Minibinder edits against bacterial Archease

Target, Archease from Bacteria: MKRNYEIINHTADLGLRVFGETREELFANAAAAMFAQITDLEQIRPHLHRSLEVEAPDREELLVRFLSELLYLFTSGALLPGKFKIKRMDDRYLEAEVWGEKFSASLPQLKTEIKAVTYHNLKIDHDETGWKAEVIFDV

Starting binder: MVTEDELIAVLDELQKYTDAYYGLEDGIWYILIMRNGEKIYEYKTPSIDDAYNKIKELIEEYKQ

Predicted complex (target, then binder):
Amino acid sequence: MKRNYEIINHTADLGLRVFGETREELFANAAAAMFAQITDLEQIRPHLHRSLEVEAPDREELLVRFLSELLYLFTSGALLPGKFKIKRMDDRYLEAEVWGEKFSASLPQLKTEIKAVTYHNLKIDHDETGWKAEVIFDV
Amino acid sequence: MVTEDELIAVLDELQKYTDAYYGLEDGIWYILIMRNGEKIYEYKTPSIDDAYNKIKELIEEYKQ
């Protein structure tokens, strides 16, 4: 199992289990996993760059706010994100860089509509095998 | 006046030679060149025409 995420089933919602060697990688992989459900990331040209900062009271809330901010960039039409890097972070703050495409008439085919990032069963764990998070999305 | 699609077209050419990107924040266009995860060049301008011309200059510099 050398994937950055896996789909955990499902009922009416979408769940993802995400992995990373570092906390920064875990957050970046979570972003990539979320957008991989929305569109084909391989088709997104990394032209447009954005930076963002997110604050939260703890790391679980930080992940939800981070993913929610990215989803908002997408749903507002600001950009179609395809590549993600956490520049620096701790459990209450992150600074990230995002690359993607300007929205246009020739947008990549969209797969799943994600309506929201949820707190349901949200869990971030760290042990000797690395970082892991389970996130559930409203679809 | 240059369109954002025209800006992207010249950025595509520059990307053949270097890790280049553009952005727009608060009415200011910017061109970035990255190397090994670090910003090695940044150019900011309120003018999309100026950003376009800058990318064309960078193409000539990096193509050598």

All structures and binding effects described here are computed predictions, and none has been measured.

1. A20->E. In the binder's first strand, A20 only grazes target P46. The edit is predicted to impair binding severely, so the starting design remains the current lead. The mutant cannot be placed reliably on the target, and the slight original contact does not explain such a loss. Possibly a longer, charged side chain is hard to accommodate here.

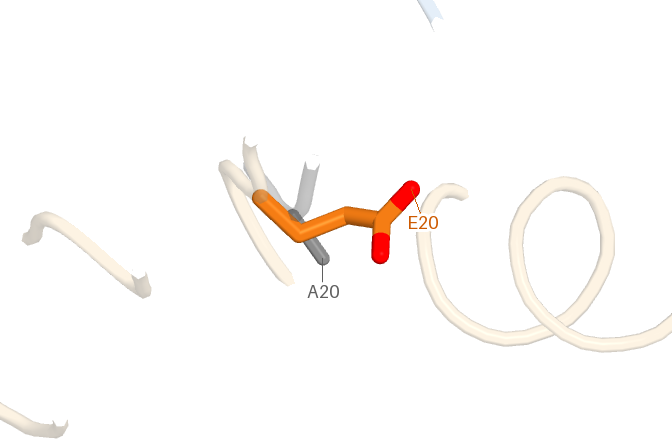
The A20->E site, with the old side chain in gray and the new one in orange; target residues, blue in the close-ups, are too distant to be drawn here. Dashes in these pictures mark polar contacts in a single prediction; only those that persist from model to model count as bonds in the text.

2. L11->Y. L11, in the binder's first helix, rests against target H47. This mutant is predicted to bind far more weakly than the current lead and is dropped. Its position on the target is uncertain. A plausible reading is that a tyrosine ring is too bulky for the space between the helix and H47.

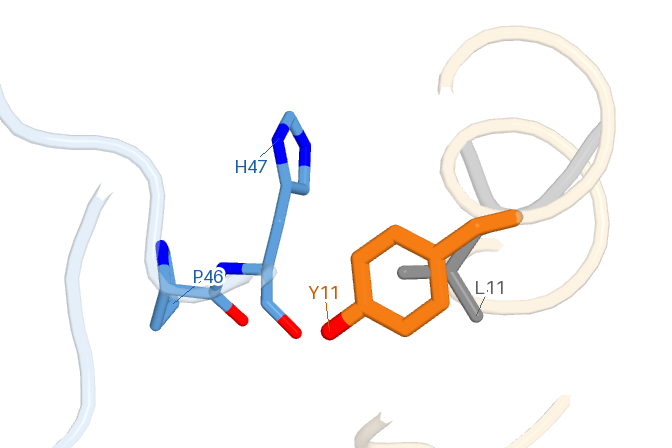
L11->Y beside target P46 and H47.

3. Y30->H. From the binder's second strand, Y30 lies against target H49 and hydrogen bonds to both its side chain and its backbone. Much weaker binding is predicted, and Y30 stays. No dependable complex emerges. Histidine is also aromatic and polar, but it is shorter and probably cannot reach the partners of the tyrosine hydroxyl.

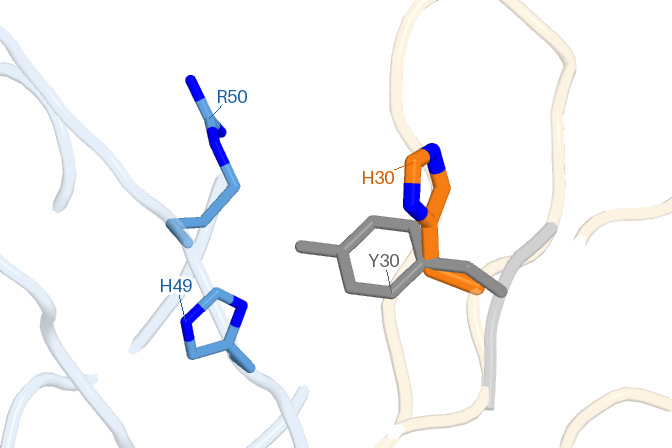
Y30->H with target H49 and R50.

4. Y22->E. Binder Y22, in the first strand, forms backbone hydrogen bonds with the backbone of target H47 and H49 and sits against H47 and L48. Glutamate is predicted to impair binding greatly and is not kept. The new contacts are unresolved. Backbone pairing does not itself require tyrosine, so the likely costs are lost ring packing and glutamate's lower preference for strands.

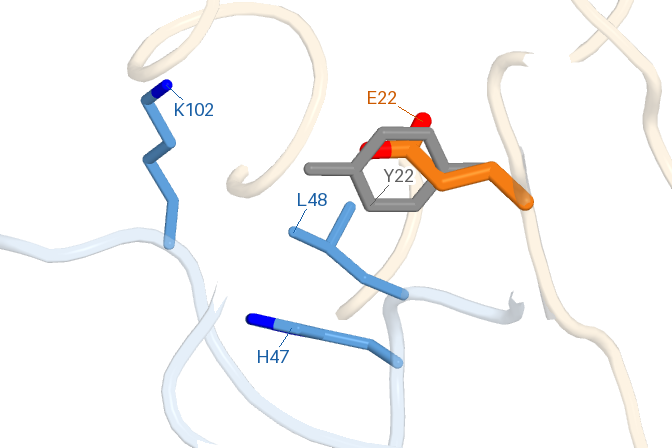
Y22->E near target H47, L48 and K102.

5. Q15->M + G23->L. Q15, in the binder's first helix, hydrogen bonds to the backbone of target P46, while G23, in the first strand, brushes target L48 and H49. The double mutant is predicted to bind much more weakly, and the current lead stands. It has no well-defined placement. Methionine cannot replace the amide's hydrogen bond, and leucine may crowd the paired strands, but the effects cannot be separated.

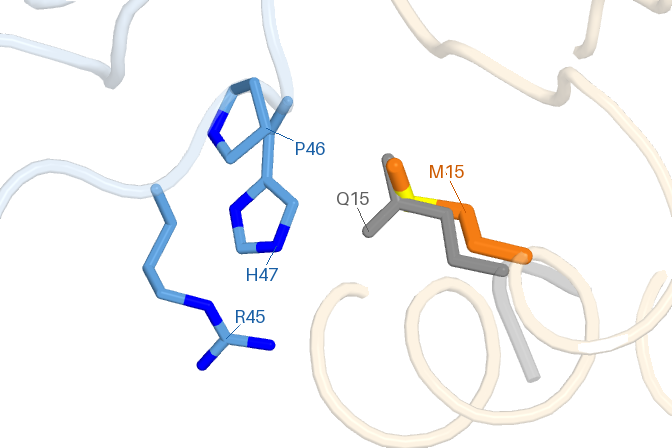
Q15->M with target R45, P46 and H47.

6. Y21->K + Y30->L. Y21, in the binder's first strand, nestles against target P46 and W99, and binder Y30 holds target H49 through packing and hydrogen bonds. Together the edits are predicted to impair binding sharply, and neither is kept. The bound arrangement is uncertain. Both positions lose a ring and a hydroxyl, so either edit could be responsible.

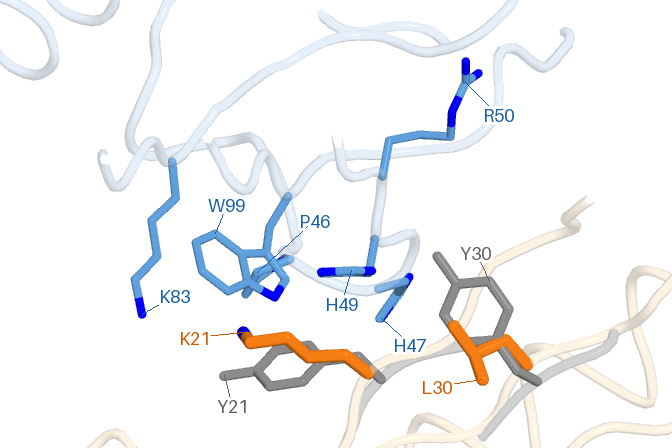
Y21->K + Y30->L among target P46, H47, H49, R50, K83 and W99.

7. Y21->F + L32->K. Binder Y21 contacts target P46 and W99, and L32, in the binder's second strand, leans on target H49. This mutant is predicted to bind more weakly and is set aside. Its contacts cannot be assigned with confidence. Phenylalanine preserves the ring, which may be why the loss is smaller than in mutant 6. The cost could come from the missing hydroxyl, from a charge replacing nonpolar packing at H49, or from both.

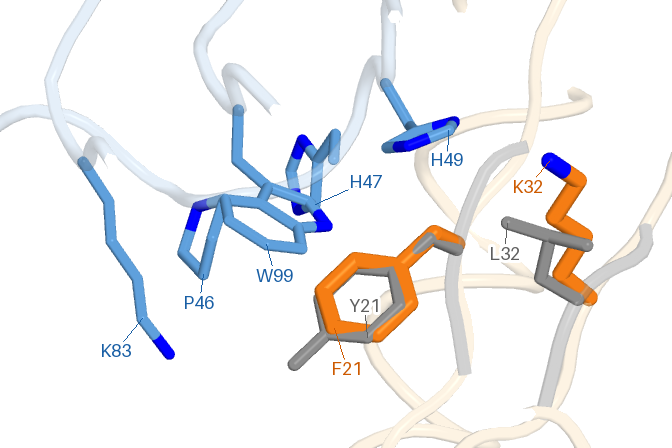
Y21->F + L32->K with target P46, H47, H49, K83 and W99.

8. Y21->H + E25->F. Both sites lie in the binder's first strand, where Y21 meets target P46 and W99 and E25 makes no lasting target contact. The pair is predicted to impair binding heavily, leaving the current lead unchanged. No clear docking arrangement appears. The smaller, more polar histidine may cover P46 and W99 poorly, although an effect of the new phenylalanine cannot be excluded.

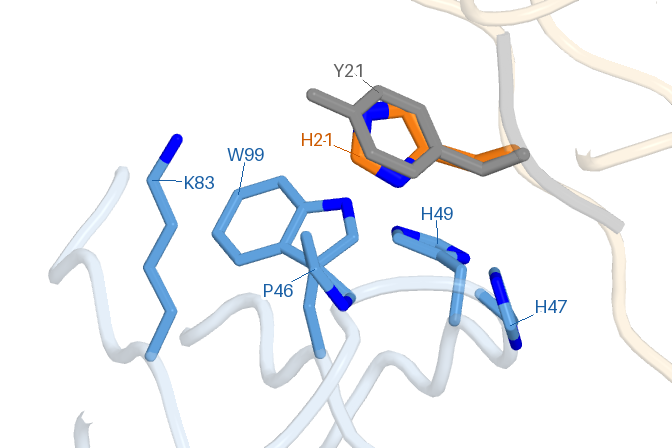
Y21->H alongside target P46, H47, H49, K83 and W99.

9. Y22->F. Binder Y22 pairs with the backbone of target H47 and H49 and lies against H47 and L48. With phenylalanine, the design is predicted to bind more weakly, so tyrosine is retained. The complex is again poorly defined. The loss is milder than with glutamate, suggesting that the ring is useful, but the original contacts do not explain why the hydroxyl matters.

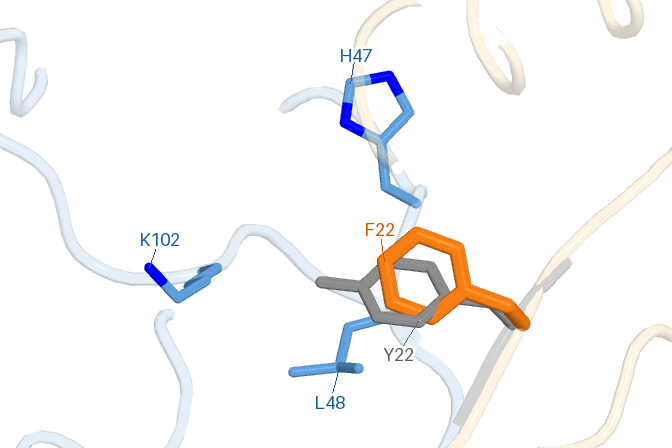
Y22->F beside target H47, L48 and K102.

10. Y21->K. The binder ring that lies against target P46 and W99 is now replaced on its own. Far weaker binding is predicted, and the edit is discarded. The mutant has no trustworthy placement. This edit is thus enough for a large loss without the Y30->L of mutant 6, probably because a flexible, charged chain is a poor partner for proline and tryptophan rings.

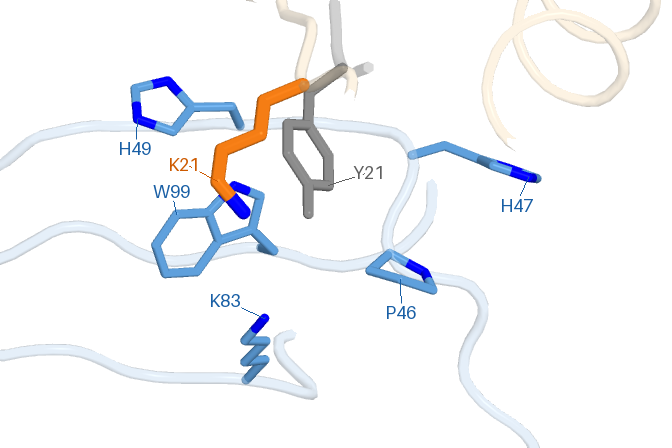
Y21->K with target P46, H47, H49, K83 and W99.

11. L11->N + M34->Y. Binder L11 rests on target H47, and M34, in the binder's second strand, only just reaches target E97. The mutant is predicted to bind far more tightly and becomes the current lead, carrying both edits forward. Y34 hydrogen bonds to E97 and lies against target W99, while N11 keeps only a faint contact with H47. Binder Y21 also gains packing against H47. The new contacts suggest that tyrosine suits a spot where a carboxylate adjoins an aromatic ring, but neither edit is tested alone, so the credit cannot be divided.

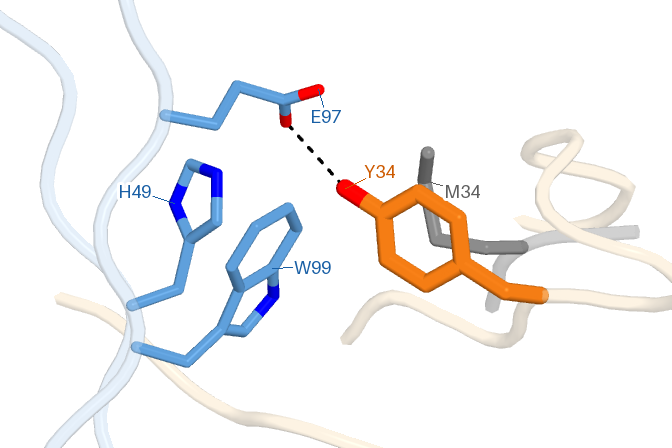
M34->Y near target H49, E97 and W99.

12. Y34->K. In the current lead, Y34 hydrogen bonds to target E97 and sits against target W99. Lysine is predicted to impair binding severely and is rejected. No reliable contacts can be read. Although lysine could in principle form a salt bridge with E97, charge alone appears to be no substitute for a rigid ring that packs and positions a hydroxyl.

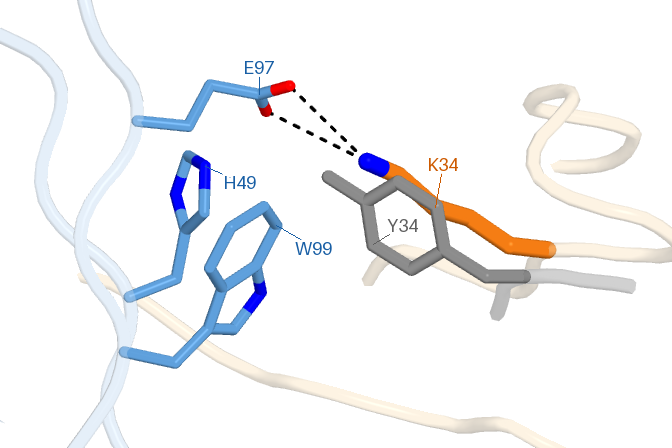
Y34->K with target H49, E97 and W99.

13. Y21->L. Binder Y21 now touches target P46, H47 and W99 and hydrogen bonds to target K83. The leucine mutant is predicted to bind much more weakly, so Y21 stays. Where it would sit on the target is unclear. Hydrophobicity alone seems insufficient, since leucine offers neither a flat face for the surrounding rings nor a hydroxyl for K83.

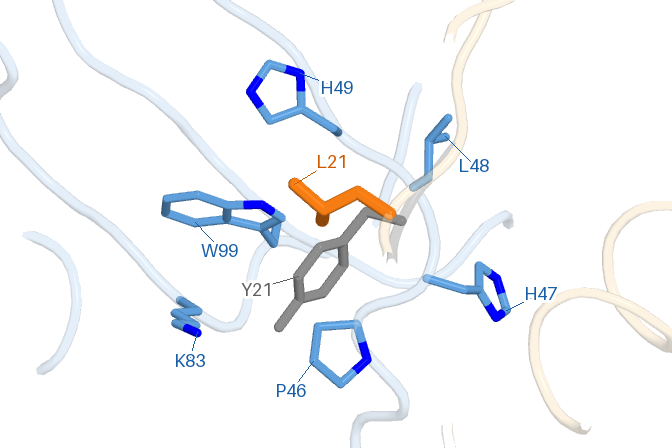
Y21->L among target P46, H47, L48, H49, K83 and W99.

14. E4->S + Y34->L. E4, early in the binder's first helix, lies along target K102 and forms a salt bridge with it, while binder Y34 engages target E97 and W99. These edits are predicted to impair binding greatly, and both are dropped. The interface is unresolved. Serine gives up the charge and leucine the ring and hydroxyl. The result fits a preference for tyrosine at position 34, though E4->S may contribute.

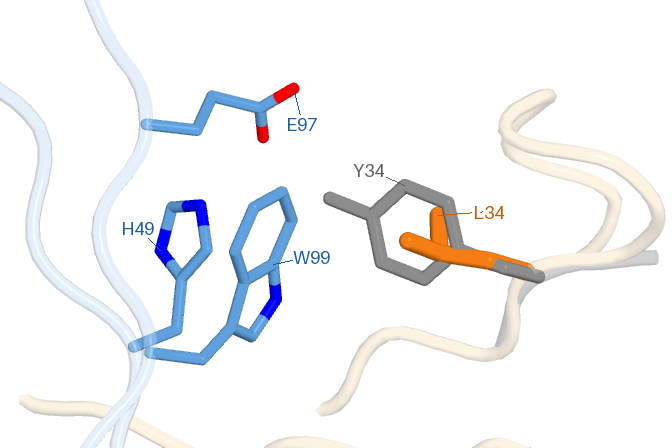
Y34->L beside target H49, E97 and W99.

15. E4->T + Y30->W. Binder E4 pairs with target K102, and binder Y30 both contacts and hydrogen bonds to target H49. The prediction is much weaker binding, and the current lead holds. No convincing bound structure is obtained. Threonine cannot make the salt bridge, and tryptophan is bulkier than tyrosine, with its hydrogen bond donor in a different place. Either change might account for the loss.

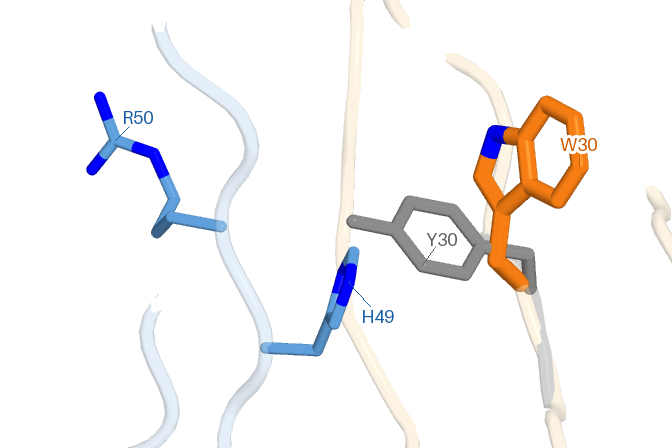
Y30->W next to target H49 and R50.

16. Q15->R + Y22->R. Binder Q15 hydrogen bonds to the backbone of target P46, and binder Y22 runs along the target strand from H47 to H49. This mutant is predicted to bind far more weakly and is not carried forward. Its contacts are uncertain. Added positive charge may be repelled by target R45 and K102, and the ring at position 22 is lost as well. Neither edit is isolated.

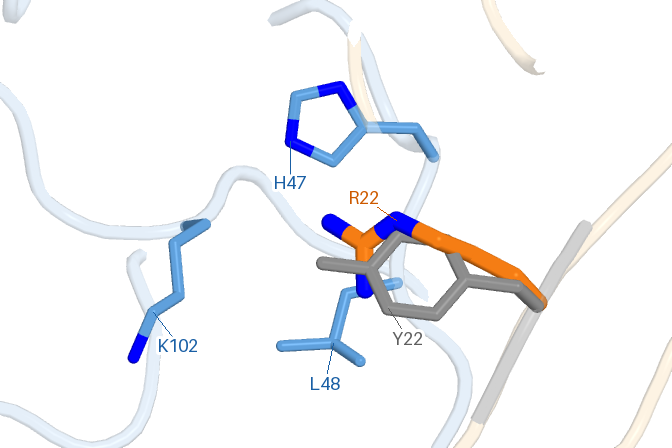
Y22->R with target H47, L48 and K102.

17. N11->V. N11, in the binder's first helix, is in only marginal contact with target H47. Valine is predicted to improve binding, and this mutant becomes the current lead. V11 also just skims H47, so the contacts do not explain the gain. A compact nonpolar residue may settle the helix against the rest of the binder better than asparagine does, without the bulk of the tyrosine in mutant 2.

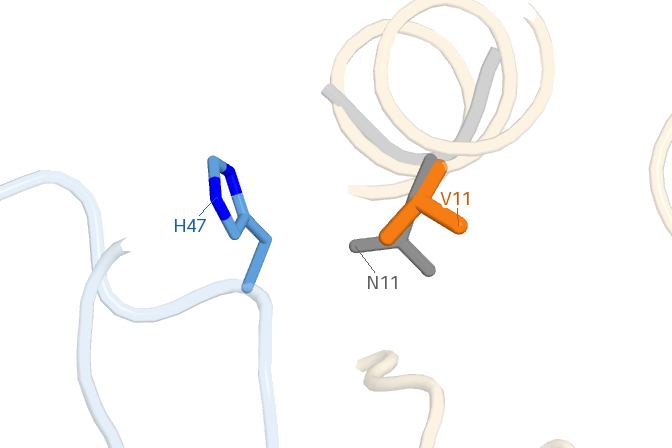
N11->V beside target H47.

The best design overall is mutant 17, which differs from the start by L11->V + M34->Y. It is predicted to bind far more tightly than the starting design, and its interface is modelled with confidence.

Final binder: MVTEDELIAVVDELQKYTDAYYGLEDGIWYILIYRNGEKIYEYKTPSIDDAYNKIKELIEEYKQ

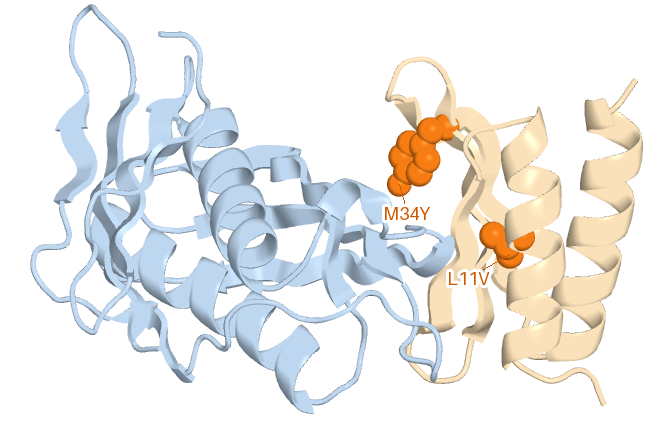
The whole final complex, with the target in pale blue, the binder in pale orange and the changed side chains, V11 and Y34, as orange spheres.

The predictions favor a binder that pairs a strand with target H47 to H49 and surrounds that pairing with tyrosines. Binder Y22 supplies the backbone hydrogen bonds, and even phenylalanine serves less well there. Y21 lies against target P46, H47 and W99 and bonds to K83. Y30 holds target H49, with nonpolar binder L32 alongside, and Y34 spans target E97 and W99. A ring combined with a hydroxyl appears to suit this mixture of flat surfaces and polar groups.

On the binder's first helix, the favored design keeps E4 and I8 against target K102, with I8 also on target H47. Acidic D12 pairs with target R45 and bonds to H47, and the amide of Q15 reaches the backbone of target P46. In a binder loop, the backbone of G37 bonds to target K85. Support for these residues and for L32 rests mainly on modelled contacts, because none is edited alone. At binder position 11, the predictions prefer compact, nonpolar valine to asparagine and disfavor tyrosine. They also argue against glutamate at binder positions 20 and 22, lysine at 21 and 34, and trading the interface tyrosines for the aliphatic or other aromatic side chains tried here.